The target was thioredoxin from Eimeriidae.

Target sequence: MPSQLVKSAQEYDAATQEGTVVVTFFATWNGPSRQIKPFVEEQSNKKEYANFKFVQVDADECPELTEREDVSSMPTLKIYKNGKCIQNLAGANVNTVSECLKKLIQAN

Starting minibinder sequence: SIEDLEREALALMAELESLPSPRDAFFRKFAAQIRRELREVKRNSGPEEYEEFLEKAIKFLRKLRRMHRAQARRAAAQ

Backbone model:
């Protein structure tokens, strides 16, 4: 499934309240964010992740939401399960995201 | 100029990094990360890429400063 670009706190809360949701906070000025964003989009289209919802937040467009969620490092990956944040990966990269997604599948 | 952009970016980062309150940690930490990235981009990139980084970083730093100033005004009004 293509990822959802969230543009407000209301959209974020609606997007993260049910199921397994993978959120990526990114910034266009940030080199690692530019690398991770297409990688996460590629993962979002894989069959093994078909039951996961992928959400992206542009910190530059949503700075208040970024502050609310205590994201002060880019990129940051957050995992929600049924409305609860169960993972927070500050300074995420391709390797740490890949391992996080694999573990998430294994845990069912 | 790149020199002017760099001077502005450094000044914005210094302002935010100097915020004293524990509740300002978001602004301090974010500015510190941008400073680390500035050093890395300056060292590893050509002037065109560095200039683009500075322009985008300044826009974001200005947003952070506006957010902090708005929060400070609300706190002072209580």
């Amino acid at each position: 499934m293509p990822s959802q670009l969230v543009k407000s706190a209301q959209e974020y809360d609606a997007a993260t309240q049910e199921g397994t949701v993978v959120v990526t906070f990114f910034a266009t000025w940030n080199g690692p964010s530019r690398q991770i964003k297409p990688f996460v989009e590629e993962q979002s289209n894989k069959k093994e992740y078909a039951n996961f919802k992928f959400v992206q937040v542009d910190a530059d467009e949503c700075p208040e939401l970024t502050e609310r969620e205590d994201v002060s490092s880019m990129p940051t990956l957050k995992i929600y399960k049924n409305g609860k944040c169960i993972q927070n990966l500050a300074g995420a990269n391709v390797n740490t995201v890949s391992e996080c997604l694999k573990k998430l599948i294994q845990a069912n | 100029s790149i020199e002017d952009l760099e001077r502005e970016a450094l000044a914005l980062m210094a302002e935010l990094e100097s915020l004293p309150s524990p509740r300002d940690a978001f602004f301090r930490k974010f500015a510190a990360q941008i400073r680390r990235e500035l050093r890395e981009v300056k060292r590893n990139s050509g002037p065109e890429e560095y200039e683009e980084f500075l322009e985008k970083a300044i826009k974001f730093l200005r947003k952070l400063r506006r957010m902090h100033r708005a929060q400070a005004r609300r706190a002072a009004a209580q």

All structures and binding outcomes here came from computation, with nothing measured by experiment.

The first variant changed Glu37 to Phe in helix 2 of the binder, and the modelled interface deteriorated sharply. In the starting design, which served as the template, Glu37 lay against the target's Trp29. The phenylalanine kept that contact and also reached the target's Asn30 and Pro32. Touching more of the target was therefore no guarantee of a better interface, and the position may have suited a flexible, polar side chain more than a rigid, nonpolar ring. The template was retained.

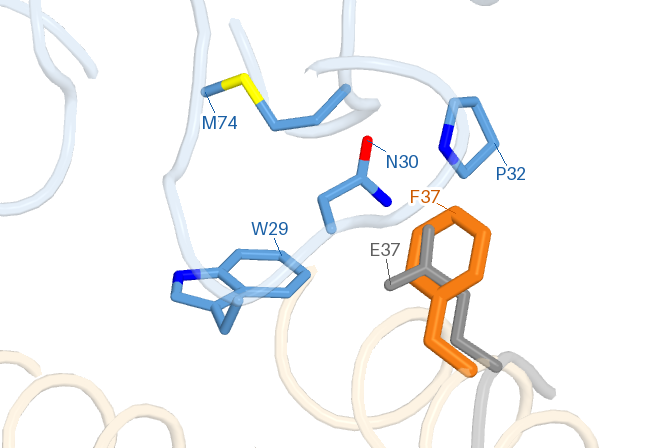
Binder Glu37 to Phe, with the old side chain in gray, the new one in orange, and target residues Trp29, Asn30, Pro32 and Met74 in blue. The close-ups each come from a single predicted structure, whose polar contacts are dashed; only those that persist from model to model count as bonds in the text.

Changing Phe26 to Pro, also in binder helix 2, was predicted to be severely damaging. The phenylalanine had covered the target's Thr66, Glu67, Val71 and Ser72, whereas proline only grazed Ser72. Nearby, binder Lys29 met Ser72, and binder Phe30 left the target's Trp29 while gaining Thr66 and Val71. Proline has no backbone amide hydrogen and no polar side-chain group, so it may have strained the helix while offering little in place of the ring. It was not kept.

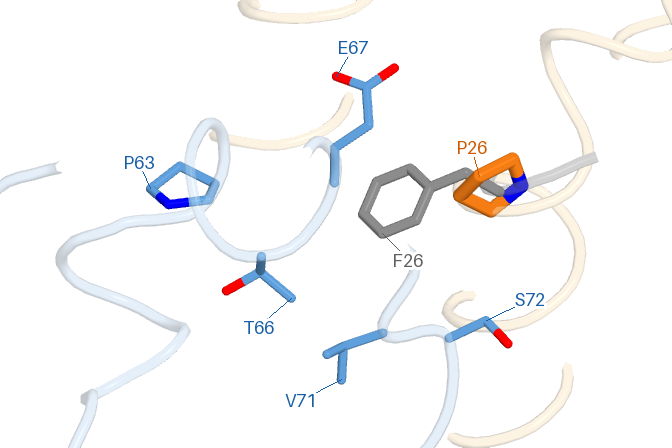
Binder Phe26 to Pro, shown with target residues Pro63, Thr66, Glu67, Val71 and Ser72.

The substitution of binder Glu37 to Leu was predicted to impair binding greatly, and the template stayed as it was. Where glutamate had rested against the target's Trp29, leucine made only glancing contact with Trp29 and Asn30. Two hydrophobic replacements of different shapes had now fared badly, which suggested that the polarity or charge of glutamate mattered here.

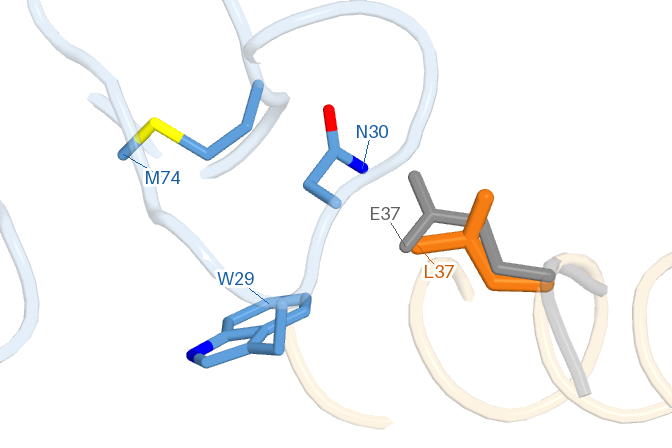
Binder Glu37 to Leu beside target residues Trp29, Asn30 and Met74.

Phe30 to His, in binder helix 2, left the modelled interface about as good as before. Histidine preserved the contacts with the target's Ser72 and Met74, gave up Trp29, and formed a hydrogen bond to the backbone of Val71. Elsewhere, binder Lys29, Gln33 and Lys56 gained contacts with target Ser72, Trp29 and Thr28, respectively. These gains may have offset the loss of the larger, more hydrophobic ring. With no net advantage, the template kept Phe30.

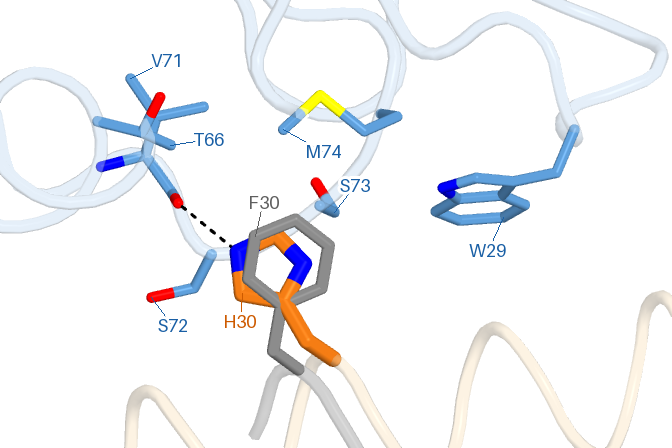
Binder Phe30 to His among target residues Trp29, Thr66, Val71, Ser72, Ser73 and Met74.

In helix 3 of the binder, Met67 to Leu was predicted to be tolerated, without benefit. Methionine had stretched along the target's Pro63, Glu64 and Glu67, and the shorter, branched leucine reached only the two glutamates. The contact with Pro63 thus appeared to contribute little from this position. Methionine remained in the template.

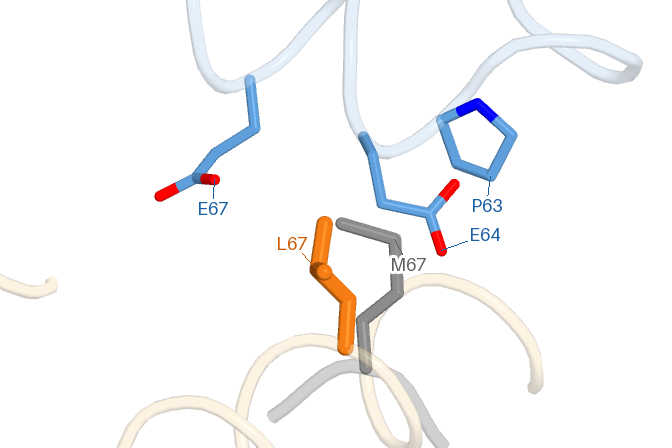
Binder Met67 to Leu, with target residues Pro63, Glu64 and Glu67.

The modelled interface deteriorated markedly when binder Ala57, in helix 3, was changed to Asp. Both side chains merely brushed the target's Trp29, so the contacts did not explain the result. Possibly a charge was costly so close to the indole ring, or aspartate, a much poorer helix former than alanine, unsettled the helix. The variant was discarded.

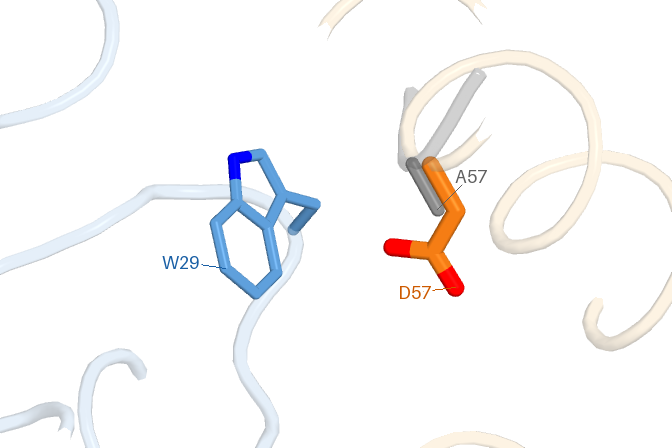
Binder Ala57 to Asp near the target's Trp29.

Phe60 to Leu, in binder helix 3, was predicted to impair binding and was not adopted. Leucine still touched the target's Trp29 and Asp60, as phenylalanine had. In helix 2, binder Lys29 gained target Ser72 and binder Gln33 gained Trp29, while binder Phe30 lost Ser72. A smaller aliphatic side chain probably fitted against the tryptophan less fully than a flat aromatic ring did.

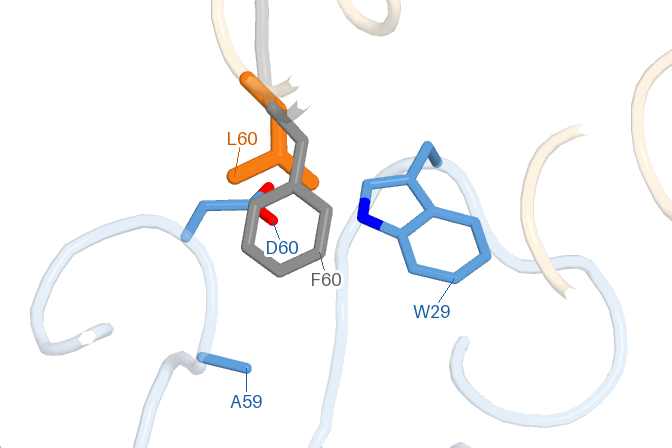
Binder Phe60 to Leu, with target residues Trp29, Ala59 and Asp60.

With binder Phe26 changed to Asn, the modelled interface improved. The ring's contacts with target Thr66, Glu67 and Val71 gave way to hydrogen bonds with Glu67 and Asp70, and the contact with Ser72 persisted. Binder Lys29 gained Ser72, binder Phe30 exchanged target Trp29 for Thr66 and Val71, and binder Gln71 lost its hydrogen bond to Glu67. The same shifts of Lys29 and Phe30 had accompanied proline, so the likelier source of the gain was the asparagine amide, which can donate hydrogen bonds to acidic side chains. This variant became the template.

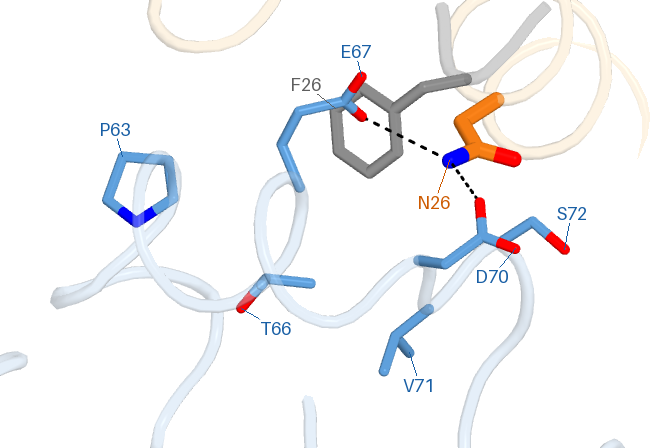
Binder Phe26 to Asn, shown with target residues Pro63, Thr66, Glu67, Asp70, Val71 and Ser72.

On the Asn26 template, Lys56 to Leu in binder helix 3 was predicted to be roughly neutral. Lysine and leucine both lay against the target's Thr28 and Trp29. In this setting leucine could apparently stand in for the hydrocarbon stem of lysine, but it brought no advantage and was not carried forward.

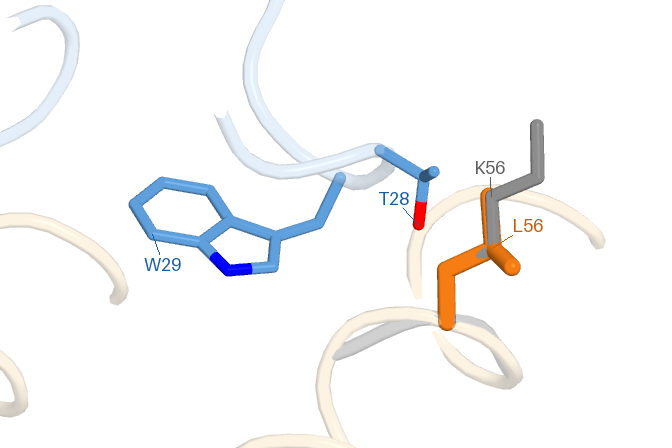
Binder Lys56 to Leu beside target residues Thr28 and Trp29.

Shortening binder Ile34 to Val, in helix 2, was predicted to be damaging. Valine maintained the contact with the target's Trp29, but binder Glu37 lost a hydrogen bond that it made to target Asn30 in the template. The extra carbon of isoleucine may have helped seat the helix against the tryptophan, holding Glu37, one turn away, within reach of its partner. Ile34 was retained.

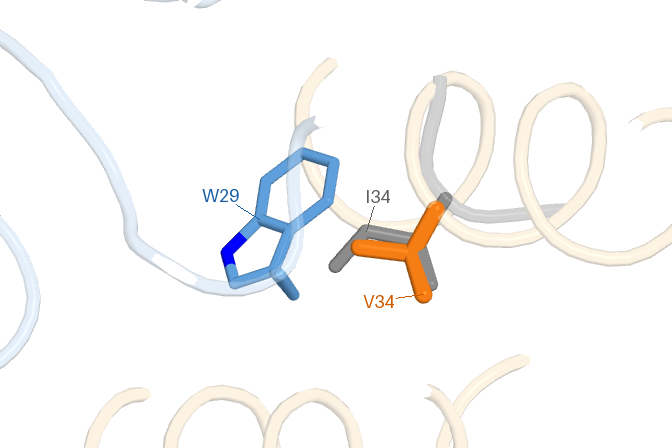
Binder Ile34 to Val next to the target's Trp29.

A charge reversal in binder helix 2, Lys29 to Glu, was predicted to impair binding severely. Glutamate kept the lysine's contact with target Ser72 and added a hydrogen bond to it, and binder Gln71 regained its bond to target Glu67. However, binder Asn26 lost its bond to target Asp70. That loss, together with a new negative charge near an acidic patch, plausibly outweighed the added bonds. The template kept its lysine.

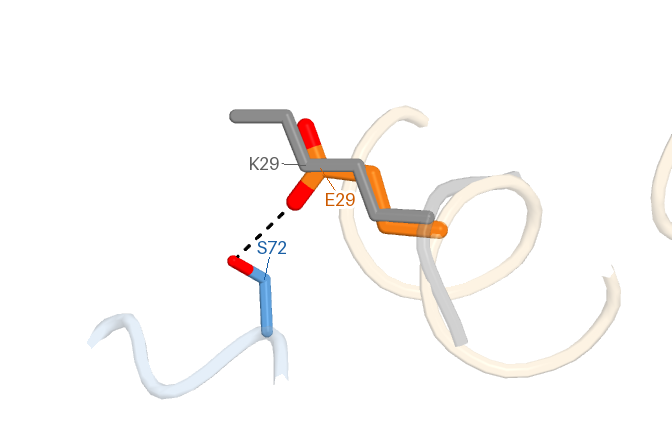
Binder Lys29 to Glu, with the target's Ser72.

Changing binder Asn26 to Asp was predicted to be highly damaging, and the variant was dropped. Asparagine had bonded to the target's Glu67 and Asp70, but the aspartate variant could not be placed reliably on the target, so its contacts were unknown. Although the two residues are nearly the same shape, a charged aspartate cannot donate those hydrogen bonds and would be expected to repel both carboxylates.

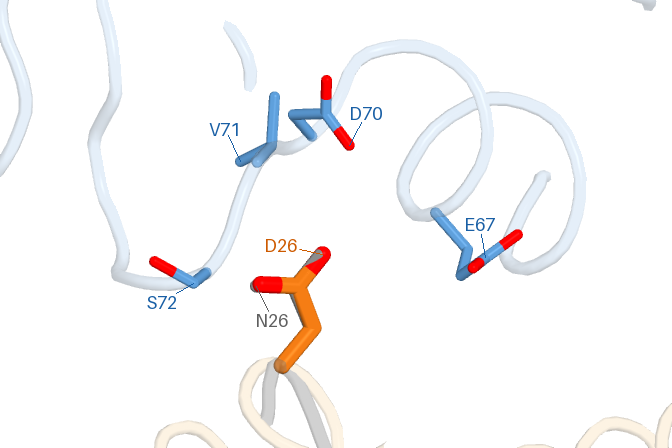
Binder Asn26 to Asp, with target residues Glu67, Asp70, Val71 and Ser72.

When binder Phe60 to Leu was tried again, now on the Asn26 template, the modelled interface deteriorated drastically. Here phenylalanine had contacted the target's Trp29, Ala59 and Asp60, and with leucine no trustworthy arrangement of the complex emerged. The ring may have mattered more once binder Phe30 had moved off Trp29, although there were no reliable new contacts to test that idea. Phe60 stayed.

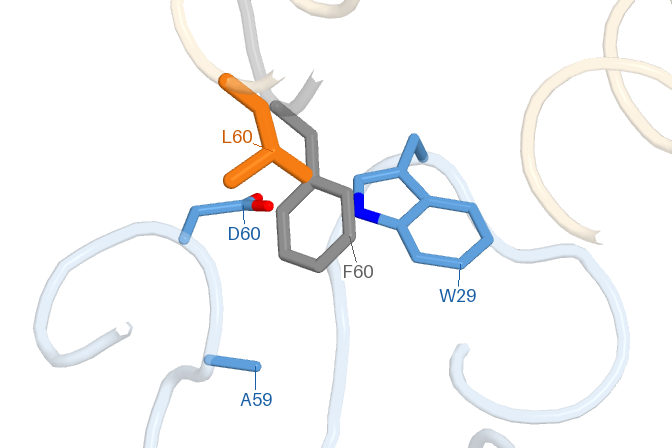
Binder Phe60 to Leu on the Asn26 template, with target residues Trp29, Ala59 and Asp60.

Lys59 to Tyr, in binder helix 3, was predicted to be advantageous. Lysine had formed a salt bridge with the target's Glu61. Tyrosine replaced this with a hydrogen bond to the same residue and also lay against both Asp60 and Glu61. Exposed salt bridges often contribute little because water competes for the charges, so a broad ring that preserved a polar link was probably the better fit. The template now carried both Asn26 and Tyr59.

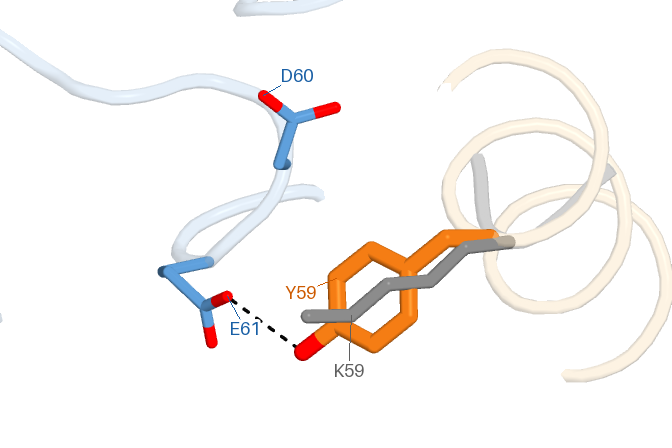
Binder Lys59 to Tyr beside target residues Asp60 and Glu61.

One turn along the same binder helix, Lys63 to Arg made essentially no difference to predicted binding. Arginine preserved the salt bridge with target Glu61 and the contact with Pro63, but lacked the lysine's hydrogen bond to the backbone of Asp60. Either positive side chain seemed adequate, even without that bond, and the template was left unchanged.

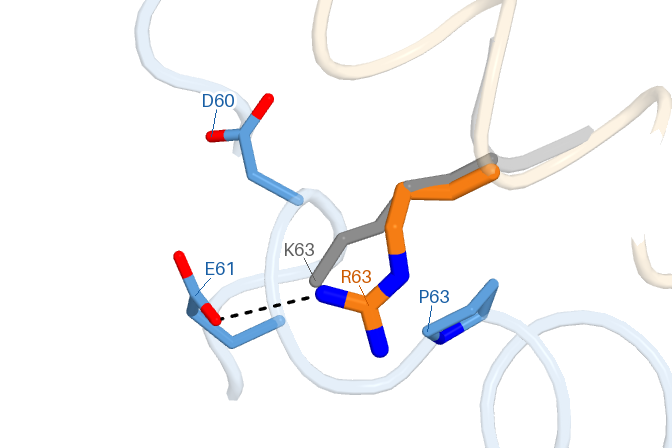
Binder Lys63 to Arg, with target residues Asp60, Glu61 and Pro63.

Repeated on the template containing Tyr59, binder Lys56 to Leu was predicted to impair binding. Both residues again touched the target's Thr28 and Trp29, so the contacts offered no explanation. With Lys59 already gone, removing another positive charge near an acidic surface may have cost more. Lys56 was kept, and the comparison showed that a substitution tolerated in one template need not be tolerated in another.

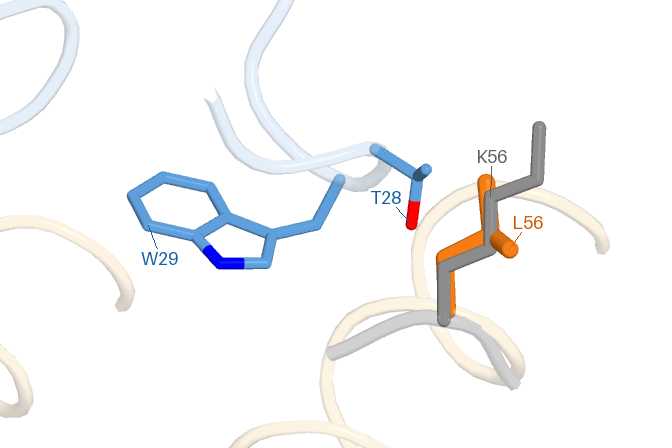
Binder Lys56 to Leu on the template containing Tyr59, with target residues Thr28 and Trp29.

The modelled interface deteriorated on changing binder Ile34 to Met, and isoleucine was retained. Methionine met the target's Trp29 just as isoleucine had, leaving no lost contact to account for the decline. Since both the smaller valine and the longer, more flexible methionine fell short, the site seemed to depend on the shape of isoleucine as well as its hydrophobicity.

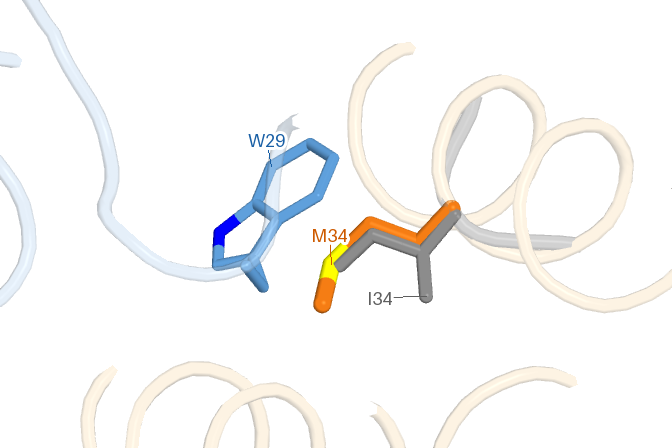
Binder Ile34 to Met next to the target's Trp29.

The best design overall combined Phe26 to Asn with Lys59 to Tyr. Its interface was modelled with confidence, and it was predicted to bind better than the starting design.

Final binder sequence: SIEDLEREALALMAELESLPSPRDANFRKFAAQIRRELREVKRNSGPEEYEEFLEKAIYFLRKLRRMHRAQARRAAAQ

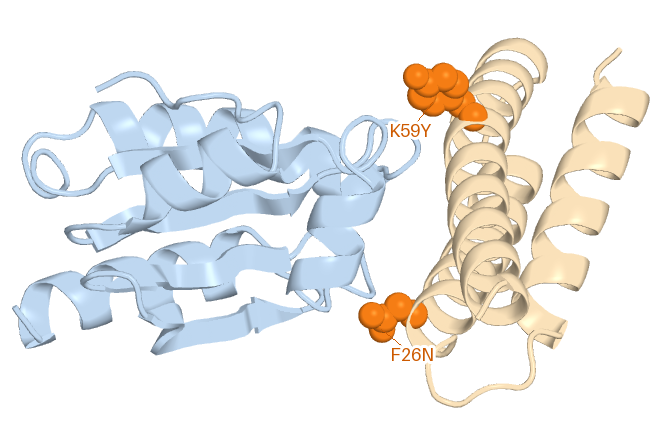
The whole final complex, with the target in pale blue, the binder in pale orange, and the substituted binder side chains Asn26 and Tyr59 as orange spheres.

Taken together, the predictions favored a binder that surrounded the target's Trp29 with closely fitting side chains, notably isoleucine at position 34 and an aromatic ring at 60, accompanied by Phe53 and Lys56. Beside them, binder Glu37 touched the tryptophan and hydrogen bonded to target Asn30 and the backbone of Gly31. Binder Phe30, for which histidine was tolerated in the starting design, covered target Thr66 and the loop from Val71 to Met74, while binder Gln33 bonded to the Met74 backbone. Gln33 and Phe53 were never varied, so their roles rested on contacts alone.

Toward the target's acidic residues, the predictions favored hydrogen bond donors and positive charges: asparagine at binder position 26 for Glu67 and Asp70, lysine nearby at 29, tyrosine at 59 for Asp60 and Glu61, and lysine or arginine at 63 for Glu61. Binder position 67 accepted methionine or leucine. The binder changes they disfavored were negative charge at 26, 29 or 57, proline at 26, hydrophobic replacements for Glu37, leucine at 56 once Tyr59 was present, and even conservative reshaping of Ile34 or Phe60.